# A minibinder against a Streptomyces PRD domain-containing protein

The target was a PRD domain-containing protein from Streptomyces, possibly a single domain of it. Its binding site was largely helical, a surface of leucine, valine, alanine and threonine side chains accompanied by charged and polar groups.

Target sequence: MSSLIDLLAETVAQTSRPVSDDDRAELLVLLTLVEQQSADETLSPTQERRLAIAVHALAFVRRMRDGERLDDLGPEVFAEVPEERLRDVRQLLALYCTPRAQTPSETEVLLFALHFEAARQSTSALDLPA

Starting minibinder, 63 residues: SKEELLRWYRIIAEVVVRQARKAGPKRLRRARLLLQGSIQAFKEVMGVSAEDLERVMEEAFAN

Modelled complex:
């Protein structure tokens, strides 16, 4: 976990908004929950997917801290993810957000659900013939 | 450095699209939704433009 956060911090060190100590603390909480959910589902995401999830998580913790909201993805996009999957993610994000007096939008729930769907697809695809 | 950050998104997009192509058209549509939804995060975190990210995404789908 700390090596993934360190890699992300190194990657963005030269940008206008490097990873702060607050970002690190919040990322650790959120990514620990993400990793626990992955372990509970017996997922083995690739390094690229873990990095993509970490980038998204950093943007998410910053948006929640700053009170910012994402633009809607469009109504037909929401229909692509099963409601059960959205419910699972909603519960995960509530574990992070509720102690912080935050409420994630449905767009945030959808985007995290897509990351888990990609991880499920990647886990199945990892057994691809060489 | 911004070139390097854009390359990172390209690598992720290429991996996602390659895996989705092997899985079929439904997975390919979900891959597009994921990559489109990720553009805002990469713009906010990496400081690259949405226009450049969208171009990189479309290149990954085009091969």
């Amino acid at each position: 976990m700390s090596s993934l956060i360190d890699l992300l911090a190194e990657t963005v060190a030269q940008t206008s908004r490097p990873v702060s100590d607050d970002d690190r603390a919040e990322l650790l909480v959120l990514l620990t929950l993400v990793e626990q959910q992955s372990a509970d589902e017996t997922l083995s995401p690739t390094q690229e997917r873990r990095l993509a999830i970490a980038v998204h998580a950093l943007a998410f913790v910053r948006r929640m801290r700053d009170g910012e909201r994402l633009d809607d993805l469009g109504p037909e996009v929401f229909a692509e993810v099963p409601e059960e999957r959205l419910r699972d993610v909603r519960q995960l994000l509530a574990l992070y957000c509720t102690p912080r007096a935050q409420t994630p939008s449905e767009t945030e729930v959808l985007l995290f659900a897509l990351h888990f769907e990609a991880a499920r697809q990647s886990t199945s695809a990892l057994d691809l013939p060489a | 450095s911004k070139e390097e950050l854009l390359r990172w998104y390209r690598i992720i997009a290429e991996v996602v699209v390659r895996q989705a192509r092997k899985a079929g058209p439904k997975r390919l549509r979900r891959a597009r939704l994921l990559l489109q939804g990720s553009i805002q995060a990469f713009k906010e975190v990496m400081g690259v433009s949405a226009e450049d990210l969208e171009r990189v995404m479309e290149e990954a789908f085009a091969n």

All structures and binding changes described here were computed, not measured, and reflect a model's assessment of each variant's interface. Target residues are labelled as such; all others belong to the binder.

At the start, the binder's first helix laid Leu5, Trp8, Ile11 and Ile12 across target Thr11, Glu48, Leu51 and Ala52. Its second helix set Leu33, Leu34, Phe42 and Val45 against mostly nonpolar surface, with salt bridges from Arg29, Arg30 and Glu44.

## The polar rim and the nonpolar centre

The Gln19→Glu candidate was set against the starting design, and its predicted binding was superior. On the first helix, glutamine had only grazed target Gln121 and Ser122. Glutamate formed a salt bridge with target Arg49, a hydrogen bond to target Ser122 and a backbone hydrogen bond to target Gln121. Adding a complementary charge at nearly constant size probably explained the gain, and the substitution was kept.

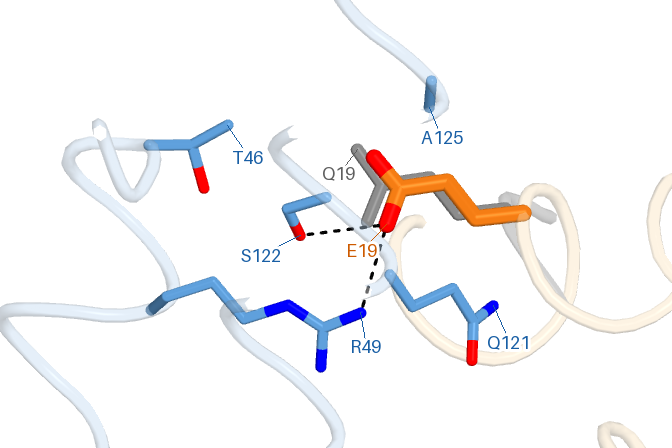
Gln19→Glu, with the old side chain gray, the new one orange, and target residues including Arg49, Gln121 and Ser122 blue. Only one of the repeated predictions is pictured each time, with dashes for its possible hydrogen bonds; the discussion ignores those that don't recur across predictions.

Under Lys22→Trp/Val45→Ile, modelled binding was essentially unaffected. Lys22, on the first helix, had lacked a steady partner, whereas tryptophan rested on target Ala125. Ile45 preserved valine's contacts with target Val55, Leu58 and Ala59 and also reached target Arg62. The added contact brought no net benefit, and neither substitution was retained.

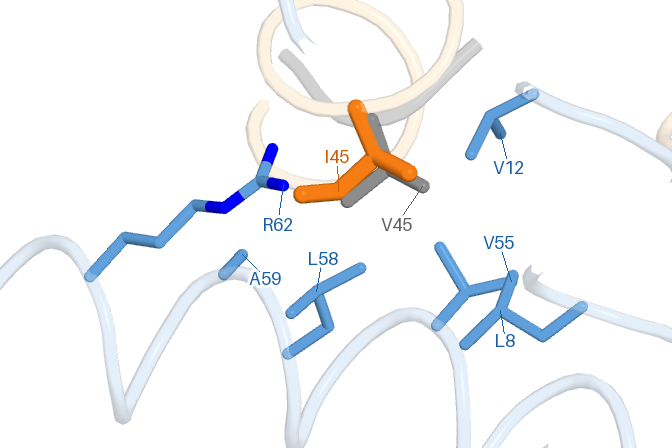
Val45→Ile beside target Val55, Leu58, Ala59 and Arg62.

Once Ile12→Phe was introduced, the predicted interaction strengthened. Isoleucine had touched target Glu48 and Ala52; phenylalanine settled on the alanine, as did Phe42, while Arg27 and Arg30 gained hydrogen bonds to target Gln121. Alanine's small side chain leaves room above a helix, which the ring may have filled better. Phe12 was carried forward.

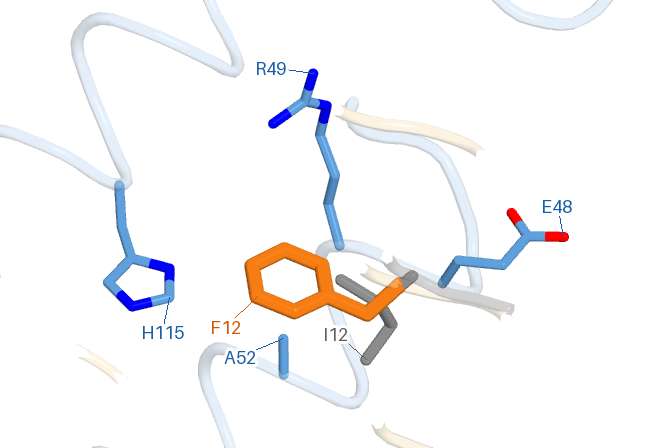
Ile12→Phe beside target Glu48, Arg49, Ala52 and His115.

In terms of computed binding, Arg29→Glu was a step backward from the best design so far. A salt bridge from the second helix to target Glu80 gave way to neighbouring negative charges, which presumably repelled each other. Arg27 also lost its packing against target Gln121. Arg29 stayed.

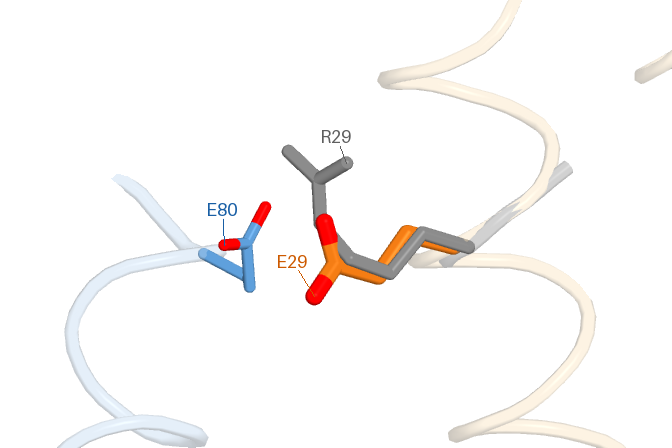
Arg29→Glu beside target Glu80.

Compared with the best design so far, Arg30→Ile was superior in predicted binding. Arginine had hydrogen-bonded to target Gln121 and the backbone of target Glu80, whereas isoleucine lay against target Ala118. Lys26 took over the backbone bond and formed a salt bridge with that glutamate, and Phe12 reached target Arg49. Position 30 apparently suited a compact nonpolar group when a neighbour could supply the polar contacts. Ile30 was adopted.

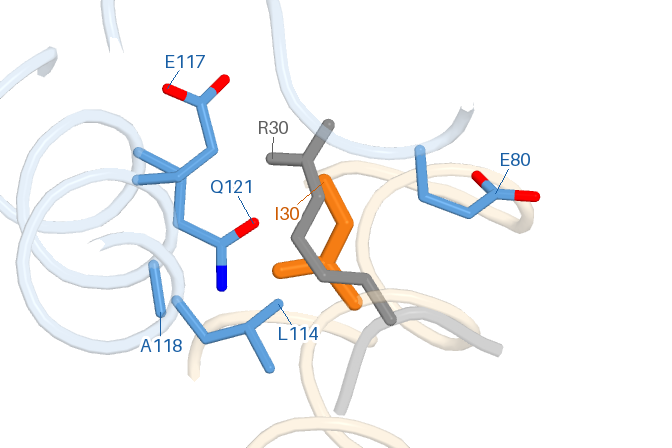
Arg30→Ile beside target Glu80, Glu117, Ala118 and Gln121.

Under Ile11→Ser/Arg27→Ala, modelled binding was better. Ser11 largely withdrew from target Glu48. On the second helix, Ala27 gave up arginine's salt bridge to target Glu117 and its hydrogen bonds to that residue's backbone and target Gln121, but also removed a positive charge near target Arg120. Relief of that repulsion may have helped, as may a new contact between Val15 and target Thr46. Both substitutions were kept, their separate effects unknown.

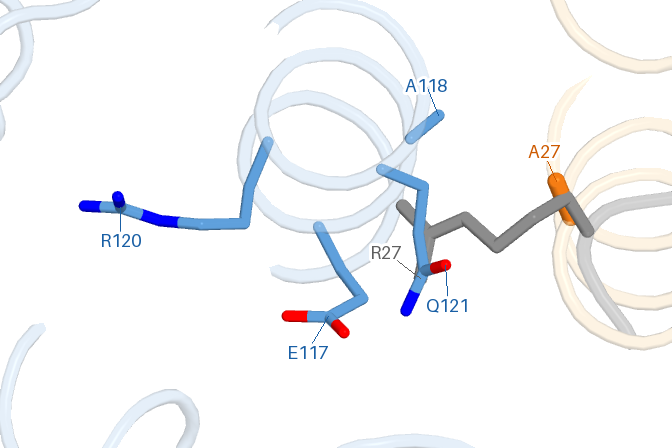
Arg27→Ala beside target Glu117, Arg120 and Gln121.

## Packing around target Glu48, Val55 and Thr11

With Val15→Asn in place, the predicted interaction weakened. Valine, on the first helix, had nestled against target Thr46 and Glu48; asparagine instead hydrogen-bonded to the glutamate. Trp8 also shifted away from target Leu7, Leu8 and Thr11. An amide must shed water to enter an interface, and its new bond perhaps failed to repay that cost and the lost packing. Val15 remained.

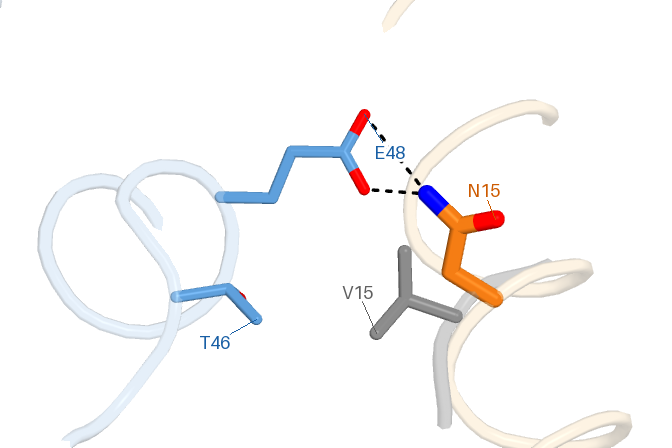
Val15→Asn beside target Thr46 and Glu48.

For computed binding, Leu5→Phe was a setback. Leucine had spanned target Thr11 and Thr15, but phenylalanine met only the former, and Trp8 again left target Leu7, Leu8 and Thr11. The rigid ring seemed to fit this end of the first helix poorly, and it was discarded.

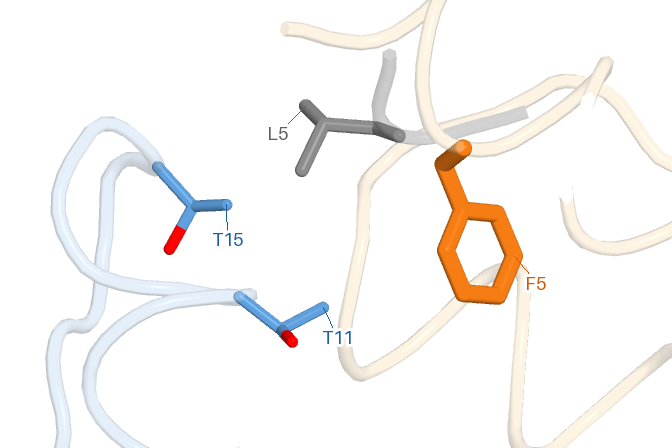
Leu5→Phe beside target Thr11 and Thr15.

The Phe42→Trp candidate was set against the best design so far, and its predicted binding was indistinguishable. Either ring covered target Ala52 and Val55 from the second helix. Met46 gained contact with target Val12, while Trp8 lost target Leu8 and Val55. Phenylalanine appeared large enough already, and it stayed.

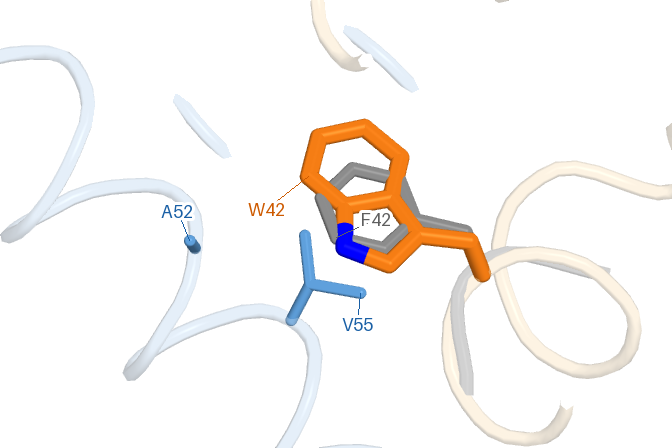
Phe42→Trp beside target Ala52 and Val55.

Under Met46→Leu, modelled binding was about the same. Methionine had reached from the second helix to target Thr11, whereas the shorter leucine merely brushed target Thr11, Val12 and Thr15. Met46 was retained, although its contact seemed to contribute little.

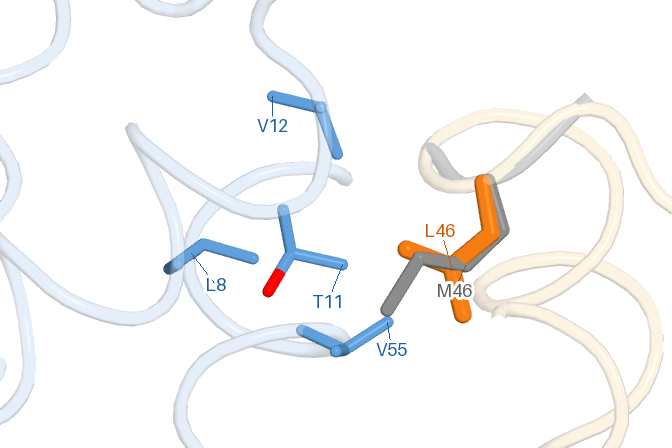
Met46→Leu beside target Leu8, Thr11, Val12 and Val55.

Once Trp8→Tyr/Val16→Glu was introduced into the first helix, the predicted interaction persisted much as before. Tyrosine held tryptophan's contacts with target Thr11 and Leu51 but lost target Leu7, Leu8 and Val55. Glu16 formed a salt bridge with target Arg49, which valine had scarcely reached, while Glu19 lost its bridge and Phe12 its contact to that arginine. One acid may simply have displaced the other, and the pair was set aside.

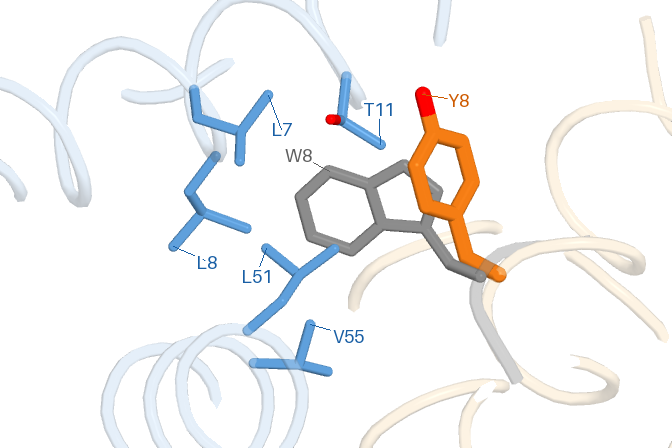
Trp8→Tyr beside target Leu7, Leu8, Thr11, Leu51 and Val55.

## The edge along the target's amino-terminal helix

In computed binding, Leu5→Met was neither a gain nor a loss. Methionine kept leucine's contact with target Thr15, but both it and Met46 parted from target Thr11. A flexible chain was apparently tolerated where a ring had not been. Leu5 stayed.

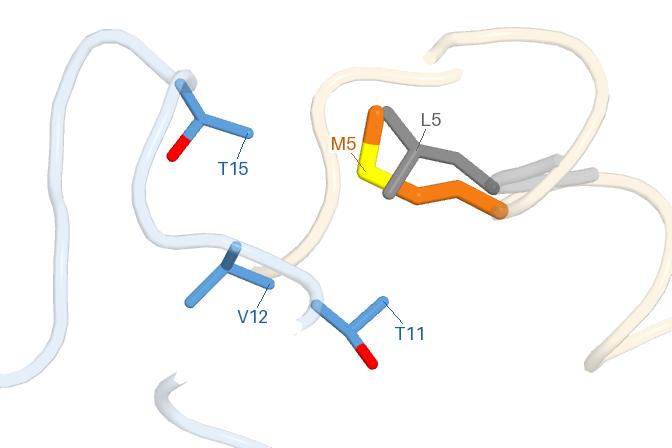
Leu5→Met beside target Thr11, Val12 and Thr15.

Against the best design so far, Glu4→Asn was indistinguishable in predicted binding. Neither side chain, early in the first helix, engaged the target steadily, so the charge probably mattered little. The substitution was not kept.

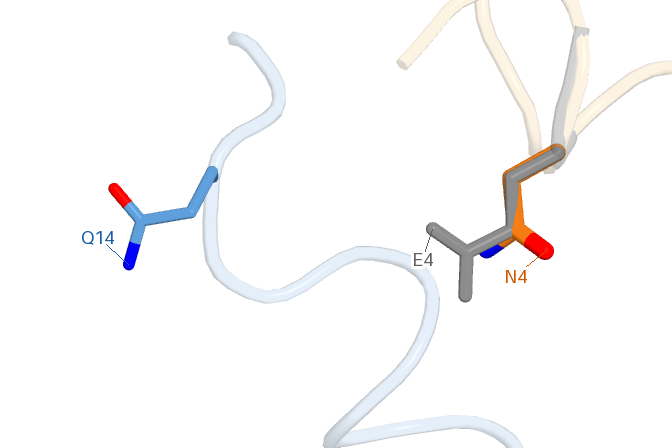
Glu4→Asn with target Gln14.

Under Glu4→Phe, modelled binding was likewise unaffected. Unlike glutamate, the ring reached target Thr11, but this peripheral contact perhaps buried too little surface to help. Glu4 remained.

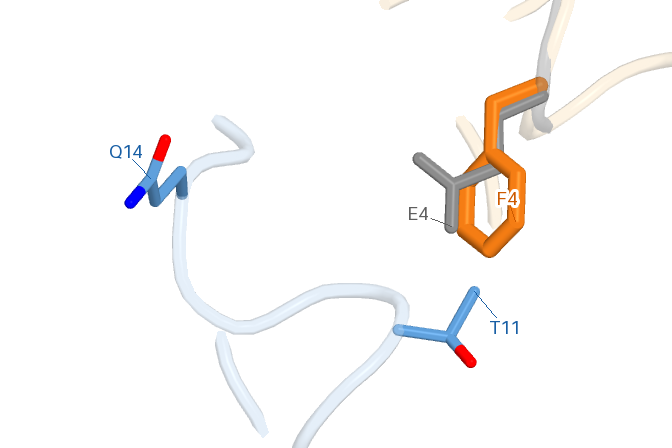
Glu4→Phe with target Thr11 and Gln14.

When Ser1→Phe was introduced, the predicted interaction weakened. Neither residue, in the loop at the binder's amino terminus, had a lasting target partner, so the contacts did not explain the result. Ser1 was retained.

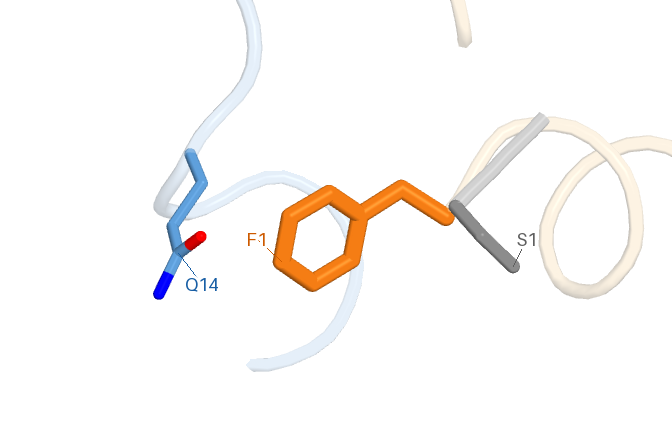
Ser1→Phe with target Gln14.

In terms of computed binding, Ser11→Phe/Met46→Ala was level with the best design so far. Phenylalanine, like serine, only skimmed target Glu48, and alanine surrendered methionine's contact with target Thr11. That threonine instead met Glu4 and formed a backbone hydrogen bond with Ser1, while Val15 lost target Thr46. Gains and losses may have balanced, and the pair was dropped.

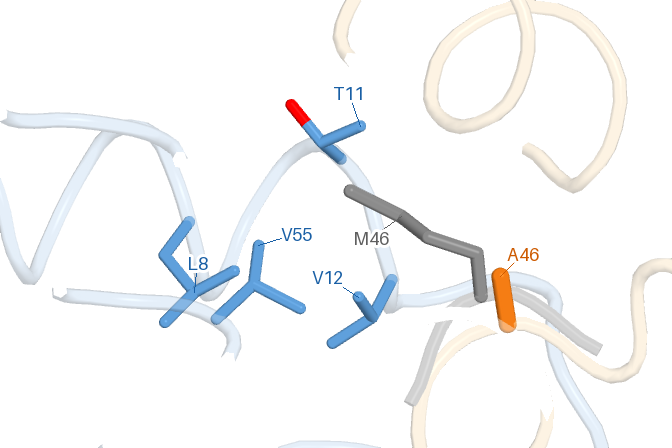
Met46→Ala beside target Leu8, Thr11, Val12 and Val55.

The Trp8→Pro/Glu59→Lys candidate was set against the best design so far, and its predicted binding was superior. Tryptophan had covered target Leu7, Leu8, Thr11, Leu51 and Val55; proline touched only the threonine, which Leu5 released. Position 59, on the third helix, had no steady target contact before or after. Leu34 gained target Ala118, but the contacts offered no clear explanation. Proline, usually disruptive within a helix, may have altered how the first helix sat, or the charge reversal may have suited this acidic target at a distance. Both were kept, and neither could be credited alone.

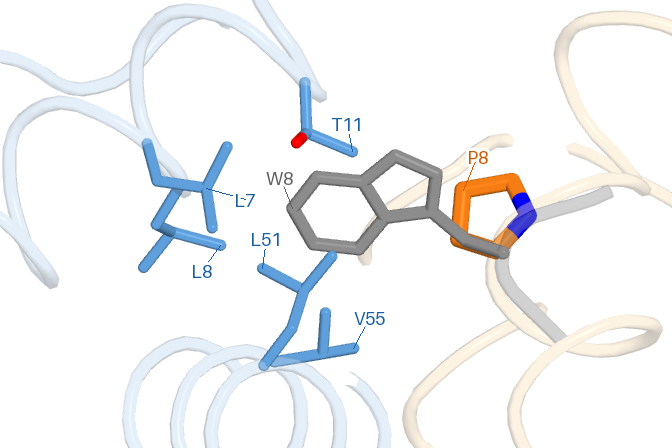
Trp8→Pro beside target Leu7, Leu8, Thr11, Leu51 and Val55.

## The interface as a whole

The best design overall carried Trp8→Pro/Ile11→Ser/Ile12→Phe/Gln19→Glu/Arg27→Ala/Arg30→Ile/Glu59→Lys. Its predicted binding was far better than that of the start, and its interface was modelled with confidence.

Final sequence: SKEELLRPYRSFAEVVVREARKAGPKALRIARLLLQGSIQAFKEVMGVSAEDLERVMEKAFAN

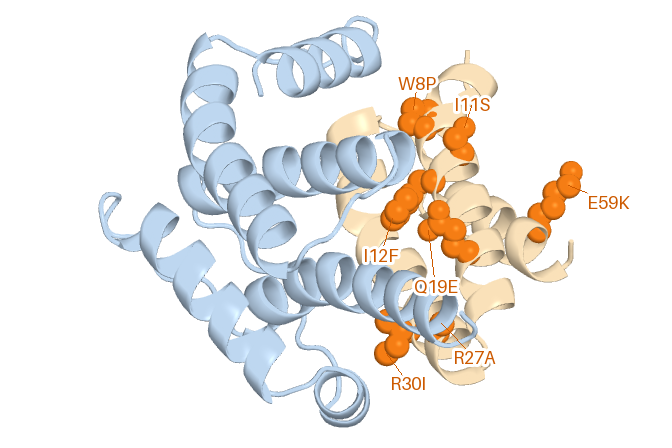
The final complex, with the target pale blue, the binder pale orange and side chains that differ from the start as orange spheres.

The predictions favored a nonpolar centre: an aromatic ring at position 12 over target Ala52, valine at 15 against target Thr46 and Glu48, and a branched aliphatic chain at 30 on target Ala118. Leu33 and Leu34, never varied, covered target Val77, Leu114 and His115 between them. Phe42 and Val45 lay around target Val55, and candidates that enlarged them gained nothing.

Around that centre, the predictions favored complementary charges, with an acid at 19 for target Arg49 and a base at 29 for target Glu80; the untested Glu44 paired with target Arg63. Positions 4 and 46 tolerated varied side chains, while Ser11 with Ala27, and Pro8 with Lys59, were supported only as pairs. The predictions argued against an acid facing target Glu80, asparagine at 15, and phenylalanine at 1 or 5.